User: The target is a chemotaxis protein from Phenylobacterium: MRMAQVAALAPPVLAALAAETEHAGGLCARLEELVSRLTTNAQGEVRELALSEAQTLDVLTQHLDSLTSFMRGLSDQLTHARNVDTDALLAQVPLGDLASRLRAVLHDATLIPPPPDAESGDLDLF

The starting nanobody, numbered sequentially, is: QVQLQESGGGLVQAGGSLRLSCAASGNNSSGYSAGWYRQAPGKEREFVAAILYTGRIFYADSVKGRFTISRDNAKNTVYLQMNSLKPEDTAVYYCASNAKEYWGQGTQVTVSS

Here is the predicted structure of the unmutated complex.
Amino acid sequence: MRMAQVAALAPPVLAALAAETEHAGGLCARLEELVSRLTTNAQGEVRELALSEAQTLDVLTQHLDSLTSFMRGLSDQLTHARNVDTDALLAQVPLGDLASRLRAVLHDATLIPPPPDAESGDLDLF
Amino acid sequence: QVQLQESGGGLVQAGGSLRLSCAASGNNSSGYSAGWYRQAPGKEREFVAAILYTGRIFYADSVKGRFTISRDNAKNTVYLQMNSLKPEDTAVYYCASNAKEYWGQGTQVTVSS
Repeated sequence: MRMAQVAALAPPVLAALAAETEHAGGLCARLEELVSRLTTNAQGEVRELALSEAQTLDVLTQHLDSLTSFMRGLSDQLTHARNVDTDALLAQVPLGDLASRLRAVLHDATLIPPPPDAESGDLDLF
Repeated sequence: QVQLQESGGGLVQAGGSLRLSCAASGNNSSGYSAGWYRQAPGKEREFVAAILYTGRIFYADSVKGRFTISRDNAKNTVYLQMNSLKPEDTAVYYCASNAKEYWGQGTQVTVSS
């Protein structure tokens, strides 16, 4: 697969994945709404548990929204921008641990040499 | 790297009011859930109020009707308006973000008789 064909697939794939994470975030928000309604009538230990699970679902919703926004931002940059600025996209991710994990992966990826393929004739000359 | 900074604590007479602020700063500080917790000397830290990412609000029974949590997303700041303060409200108040992933250093609230 040529590099130009791979680059052309990345924006629509990222946009499709963003749509799926957005949908999952909506489902989690619906579950959080249910748990929050149950919390209103709960007491004691059951109320503490329900409140804790509502917060867990809220963090999951925020996690999915953060991934959605990052993938859409990246898709837009790959479509319209001359240069991709992942640091700017990561600065807008509200979950610090997520942003740090993504930053680490992206830093490691820039240390990996590009795979040898037909576009790089130098590596094919054995 | 989210940093949380509480402010607005102090000494107040019983029946008085204080407004606490929790300002989030750094990259990755927008669009978050937040909560207030408090710890009195010799007691465990206890939940006071939370505002979720979705906008839902919860209060501990001991503060309901007296305290109001709110958020200004443009300023990345969460507020706790504390009215009708009682000596039992005396504690160090902590702001926490993203299900207690991040914590502030705390602000002292002292309510005198």

Expert: All structures and binding effects here are computed, not measured, and may be mistaken.

User: Binder Asn27 rests on target Ala91, binder Tyr53 contacts target Asp58, Thr61, Gln62 and Asp65, and binder Tyr102 grazes target Gly96 and Asp97. Is N27L/Y53V/Y102L deleterious to binding?

Expert: Yes, it is predicted to be deleterious. Val53 no longer reaches target Thr61 or Asp65, and neither leucine makes much contact. Losing Tyr53's reach may contribute, but no change is isolated. The starting design remains the reference, the best so far.

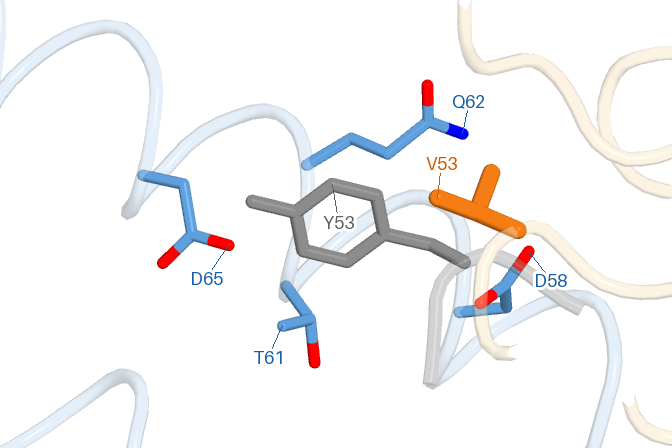
Y53V, with the old side chain gray, the new one orange, and target Asp58, Thr61, Gln62 and Asp65 blue. The close-ups each come from a single predicted structure, whose polar contacts are dashed; a bond that most other predictions lack is treated as absent in the text.

User: Binder Phe58 lies against target Ser36, Thr39 and Leu51. Does F58Y make the binder stickier?

Expert: No, it is modelled as about equally sticky. Tyr58 keeps those contacts and adds target Ala54, suggesting that either ring suits this patch.

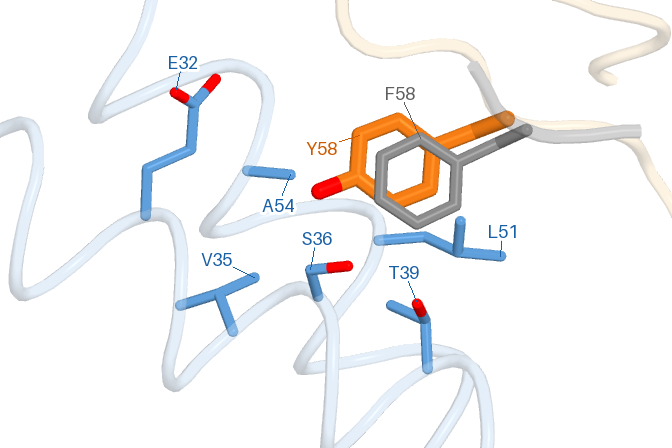
F58Y beside target Ser36, Thr39, Leu51 and Ala54.

User: Binder Ala99 only brushes target Gln55 and Val59. Gain, loss or no change from F58Y/A99F?

Expert: No change is predicted. Phe99 settles against both residues, but binder Leu52 and Thr54 lose contacts with target Glu32, perhaps cancelling any benefit.

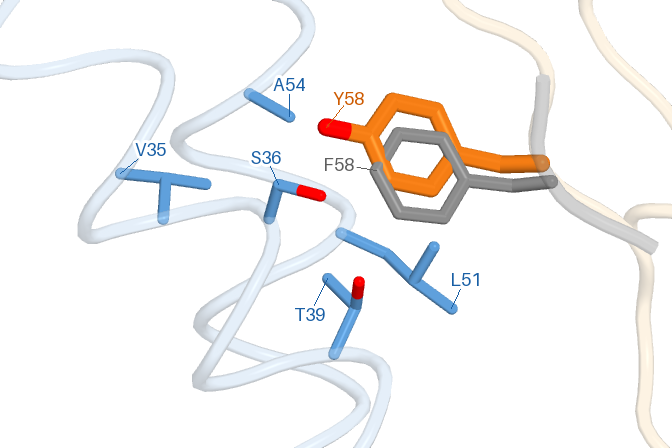
F58Y in the double mutant, near target Thr39, Leu51 and Ala54.

User: Is A99F alone, replacing that same lightly engaged alanine, deleterious?

Expert: No, it is computed to be neutral. Here Phe99 merely skims target Val59, so the extra bulk seems to find little use.

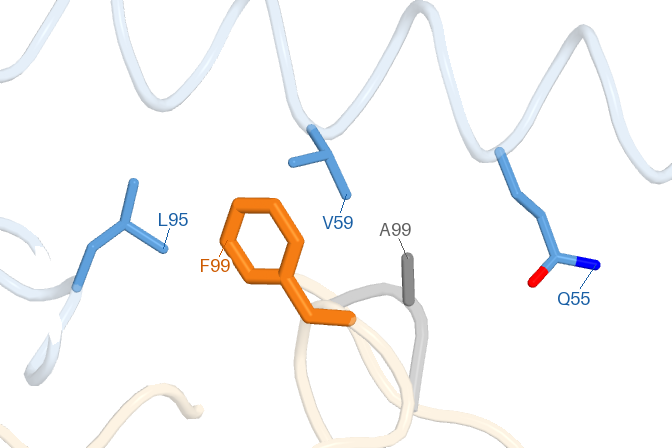
A99F near target Gln55, Val59 and Leu95.

User: Binder Asn28 hydrogen-bonds to the target backbone at Leu90 and Val93, and binder Tyr53 to target Asp65. Does N28I/Y53S make the binder stickier?

Expert: No, predicted binding is about the same. Those bonds go and the pose shifts, with Ser53 hydrogen-bonding to target Asp58 and binder Asn27 to target Asp97. The new contacts may compensate.

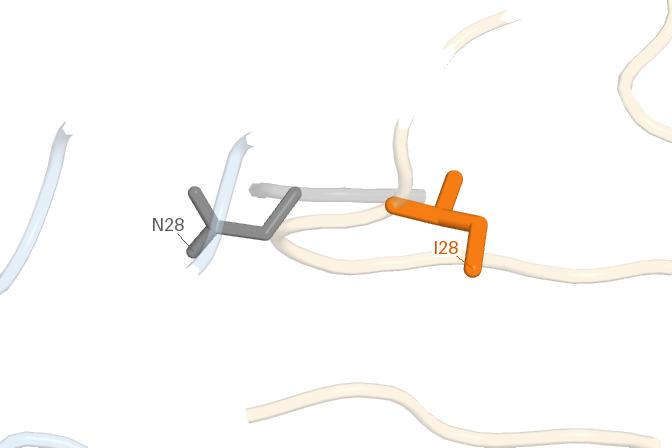
N28I, with the old binder laid onto the new pose and no target residue close enough to draw.

User: Binder Arg56 forms salt bridges with target Glu32 and Glu33, while binder Ala99 and Tyr102 make only glancing contact. Gain, loss or no change from R56E/A99V/Y102F?

Expert: A predicted loss. Val99 meets target Gln55 and Val59, Phe102 has no lasting contact, and Glu56 puts a negative charge beside target Glu33. Trading attraction for repulsion is a plausible cause, though untested alone.

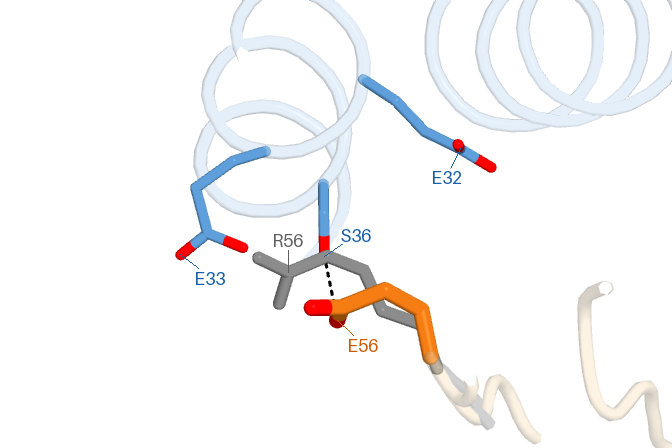
R56E beside target Glu32, Glu33 and Ser36.

User: Binder Asn28 holds the target's Val93 loop, binder Ser30 grazes target Gln62 and Pro94, and binder Phe58 covers target Leu51. Is N28H/S30N/F58A deleterious?

Expert: Yes, in the predictions. No reliable pose emerges, so contacts cannot explain the result.

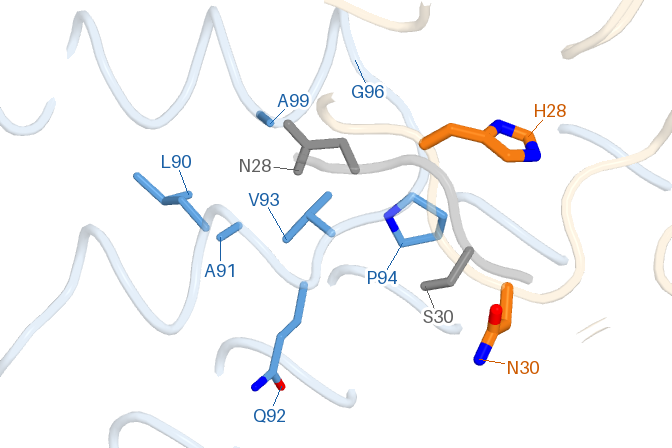
N28H and S30N laid onto the earlier pose, near target Leu90, Val93 and Pro94.

User: Binder Ala50 has no consistent target contact. Does A50L make the binder stickier?

Expert: Yes, it is predicted to be stickier. Leu50 reaches target Gln55, and its longer nonpolar side chain probably fills space that alanine leaves empty. This mutant becomes the reference.

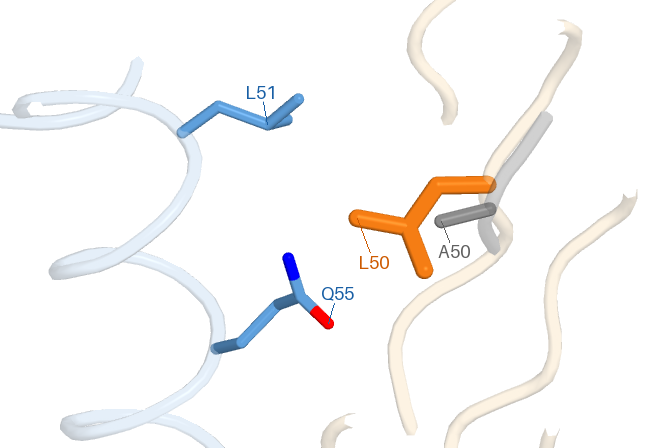
A50L beside target Leu51 and Gln55.

User: Binder Phe58 keeps its usual patch, binder Asn98 now skims target Val59, Gln62 and Leu95, and binder Ala99 rests on target Gln55. Gain, loss or no change from F58Y/N98L/A99F?

Expert: A predicted gain, and all three join the reference. Tyr58 adds target Ala54, Leu98 lies against target Gln55 and Asp58, and Phe99 contacts target Thr56 while its backbone hydrogen-bonds to target Gln55. Fuller coverage of this helix probably helps. F58Y/A99F is neutral in the starting design, so the difference could reflect Leu98, cooperation with Leu50, or both.

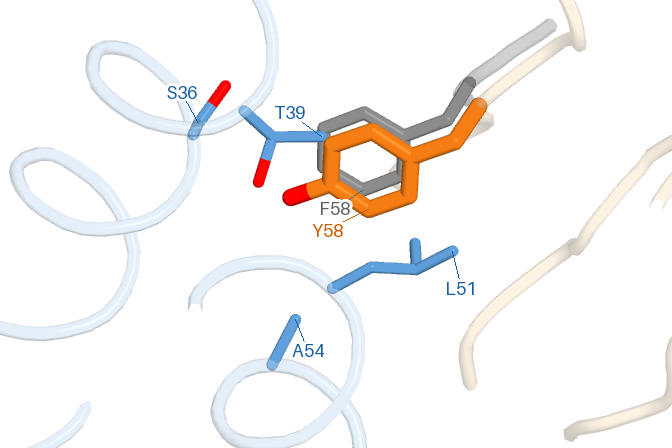
F58Y in the triple mutant, beside target Ser36, Thr39, Leu51 and Ala54.

User: Binder Arg56 now pairs with target Glu33 and hydrogen-bonds to target Ser36, which binder Tyr58 also touches. Is R56S/Y58F deleterious?

Expert: Yes, the predicted loss is large. Ser56 cannot form the salt bridge, and Phe58 gives up target Ala54. The two rings perform alike in the starting design, making the missing arginine the likelier, though unproven, cause.

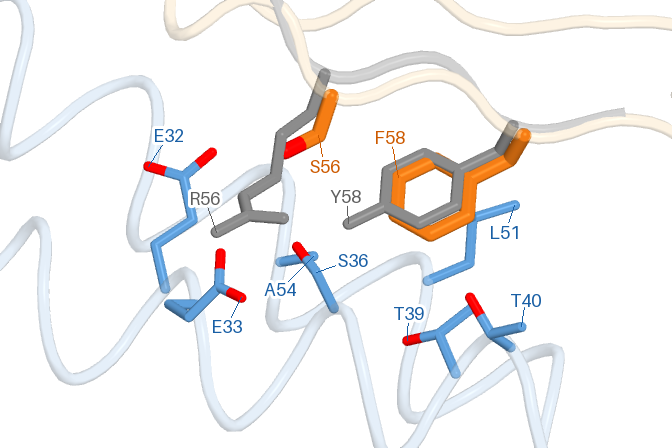
R56S and Y58F near target Glu32, Glu33, Ser36 and Leu51.

User: Binder Asn28 brushes target Leu95 through Asp97, binder Thr54 leans on target Glu32, and binder Tyr59 has no stable contact. Does N28H/T54S/Y59T make the binder stickier?

Expert: No, it is modelled as much less sticky. His28 and Thr59 hardly engage, and Ser54 trades the Glu32 contact for a backbone hydrogen bond to target Asp58. Binder Ser33 also loses hydrogen bonds to target Asp58 and Gln62, so some harm may be indirect.

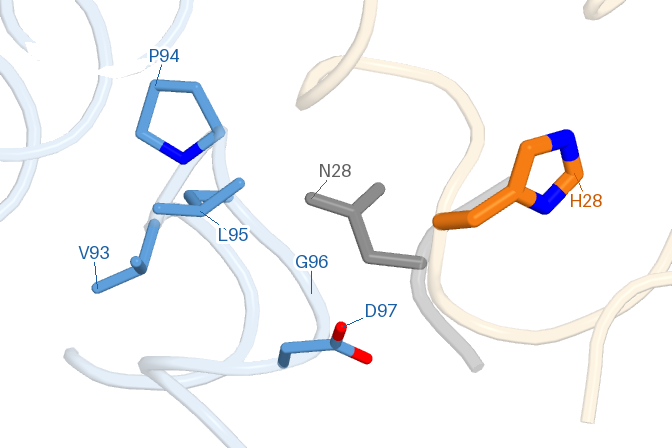
N28H near target Leu95, Gly96 and Asp97.

User: Binder Leu52 sits against target Ala54 and Asp58, with binder Asn28 still lightly engaged. Gain, loss or no change from N28E/L52Y?

Expert: A large predicted loss, with no dependable pose to explain it. Tyrosine might crowd the helix, or glutamate might repel target Asp97, but both are guesses.

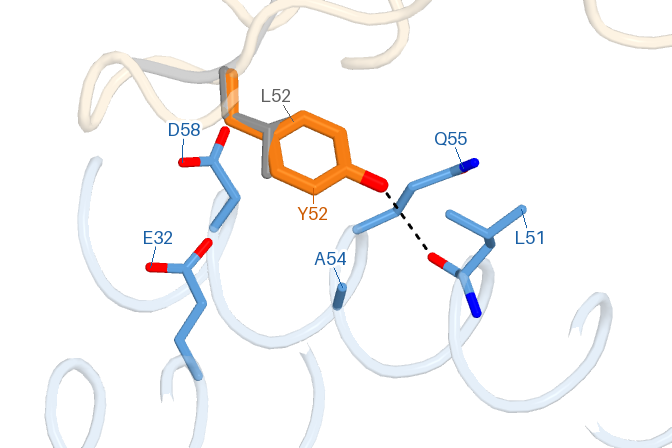
L52Y near target Ala54, Gln55 and Asp58.

User: Binder Tyr53 hydrogen-bonds to target Asp65, binder Arg56 pairs with target Glu33, and binder Asn28 touches little. Is N28I/Y53S/R56S deleterious?

Expert: Yes, severely so in the predictions, and the pose is too uncertain to read. Removing two long side chains with polar contacts may leave too little to hold the binder in place.

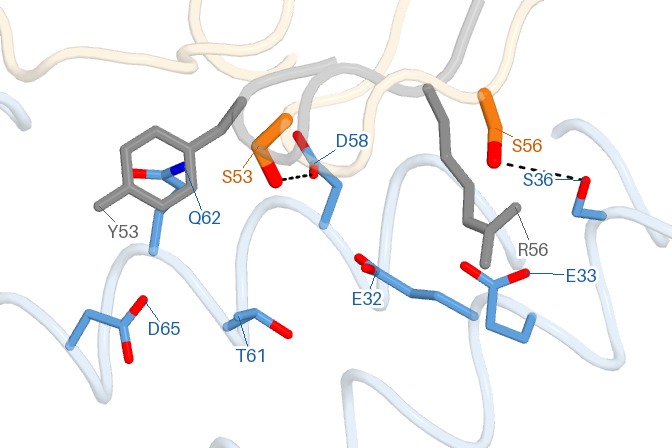
Y53S and R56S near target Glu32, Glu33, Asp58 and Asp65.

User: Binder Phe99 lies on target Gln55 and Thr56, while binder Asn28 grazes the stretch around target Gly96. Does N28W/F99L make the binder stickier?

Expert: Yes, it is predicted to be stickier and becomes the reference. Leu99 keeps the contact and backbone hydrogen bond with target Gln55. Trp28 finds no steady partner, but binder Asn27 now meets target Gly96, and binder Ser29 hydrogen-bonds to the backbone of target Pro94. The benefit could come from a resettled loop, a better fit of leucine, or both.

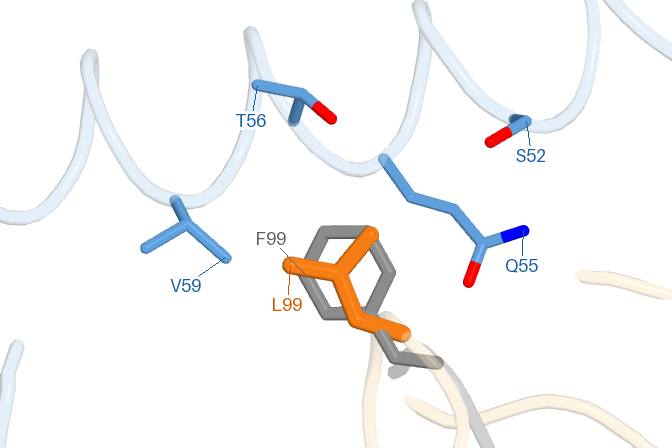
F99L beside target Gln55, Thr56 and Val59.

User: Binder Leu50 contacts target Gln55, and binder Tyr58 spans target Ser36, Thr39, Leu51 and Ala54. Gain, loss or no change from L50W/Y58T?

Expert: A large computed loss. Trp50 adds target Leu51, but Thr58 scarcely reaches the old patch. Uncovering that surface may be costly, and tryptophan may also be too bulky.

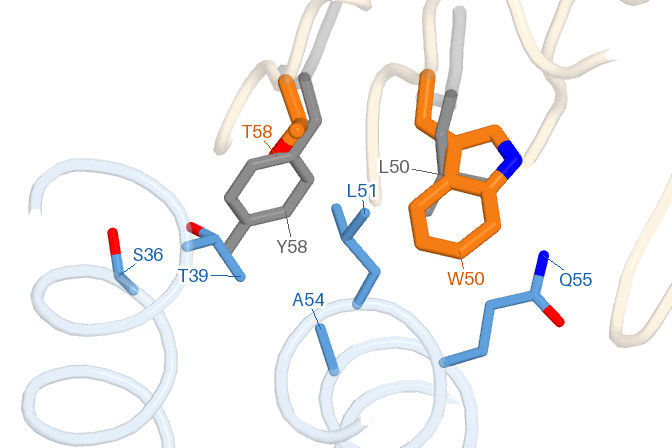
L50W and Y58T near target Thr39, Leu51 and Gln55.

User: Binder Gly31 has no lasting contact, binder Tyr53 reaches from target Asp58 to Asp65 and Pro94, and binder Lys100 skims target Gln55. Is G31L/Y53H/K100L deleterious?

Expert: Yes, predicted binding falls sharply. His53 hydrogen-bonds to target Asp58 but misses Asp65 and Pro94, the leucines add little, and binder Thr54 lets go of target Glu32. Any of these losses could contribute.

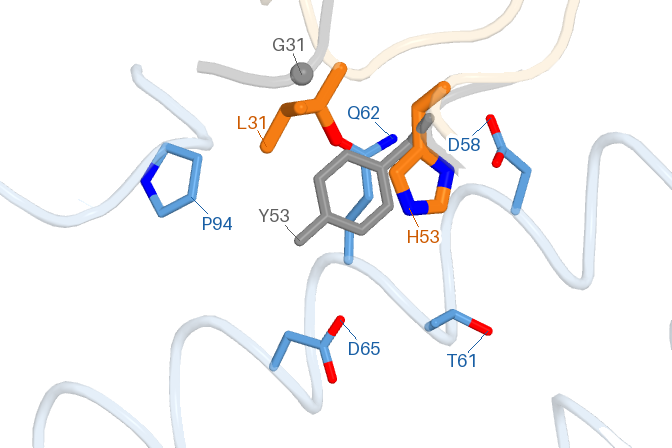
Y53H and G31L near target Asp58, Gln62, Asp65 and Pro94.

User: Which design comes out best, and what does this target want?

Expert: The best carries N28W/A50L/F58Y/N98L/A99L and is predicted to bind far better than the start, with a confidently modelled interface: QVQLQESGGGLVQAGGSLRLSCAASGNWSSGYSAGWYRQAPGKEREFVALILYTGRIYYADSVKGRFTISRDNAKNTVYLQMNSLKPEDTAVYYCASLLKEYWGQGTQVTVSS

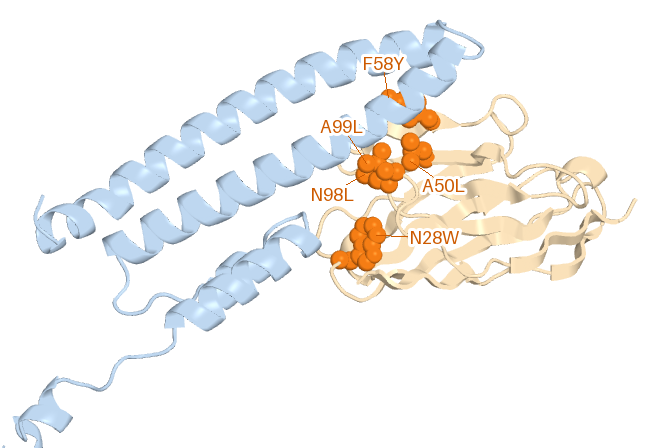
The final complex, with the target pale blue, the binder pale orange and the changed side chains as orange spheres.

The predictions favor leucines at binder positions 50, 98 and 99, clustered around target Gln55, though only Leu50 shows its benefit alone. They also favor an aromatic ring at binder position 58, either Phe or Tyr, over target Ser36, Thr39 and Leu51.

Along the target's acidic surface, they favor binder Arg56 against target Glu32 and Glu33, binder Leu52 and Thr54 beside target Asp58, and binder Tyr53 reaching target Asp65, although serine is tolerated there in one shifted pose. Binder Asn27 and Ser29 hydrogen-bond to the target from Val93 to Ser100, while position 28 appears to need no direct contact.

The predicted losses all involve several changes at once, so the cautions are tentative: avoid an acidic or small residue at binder position 56, a small one at 58, and bulky rings at 50 or 52.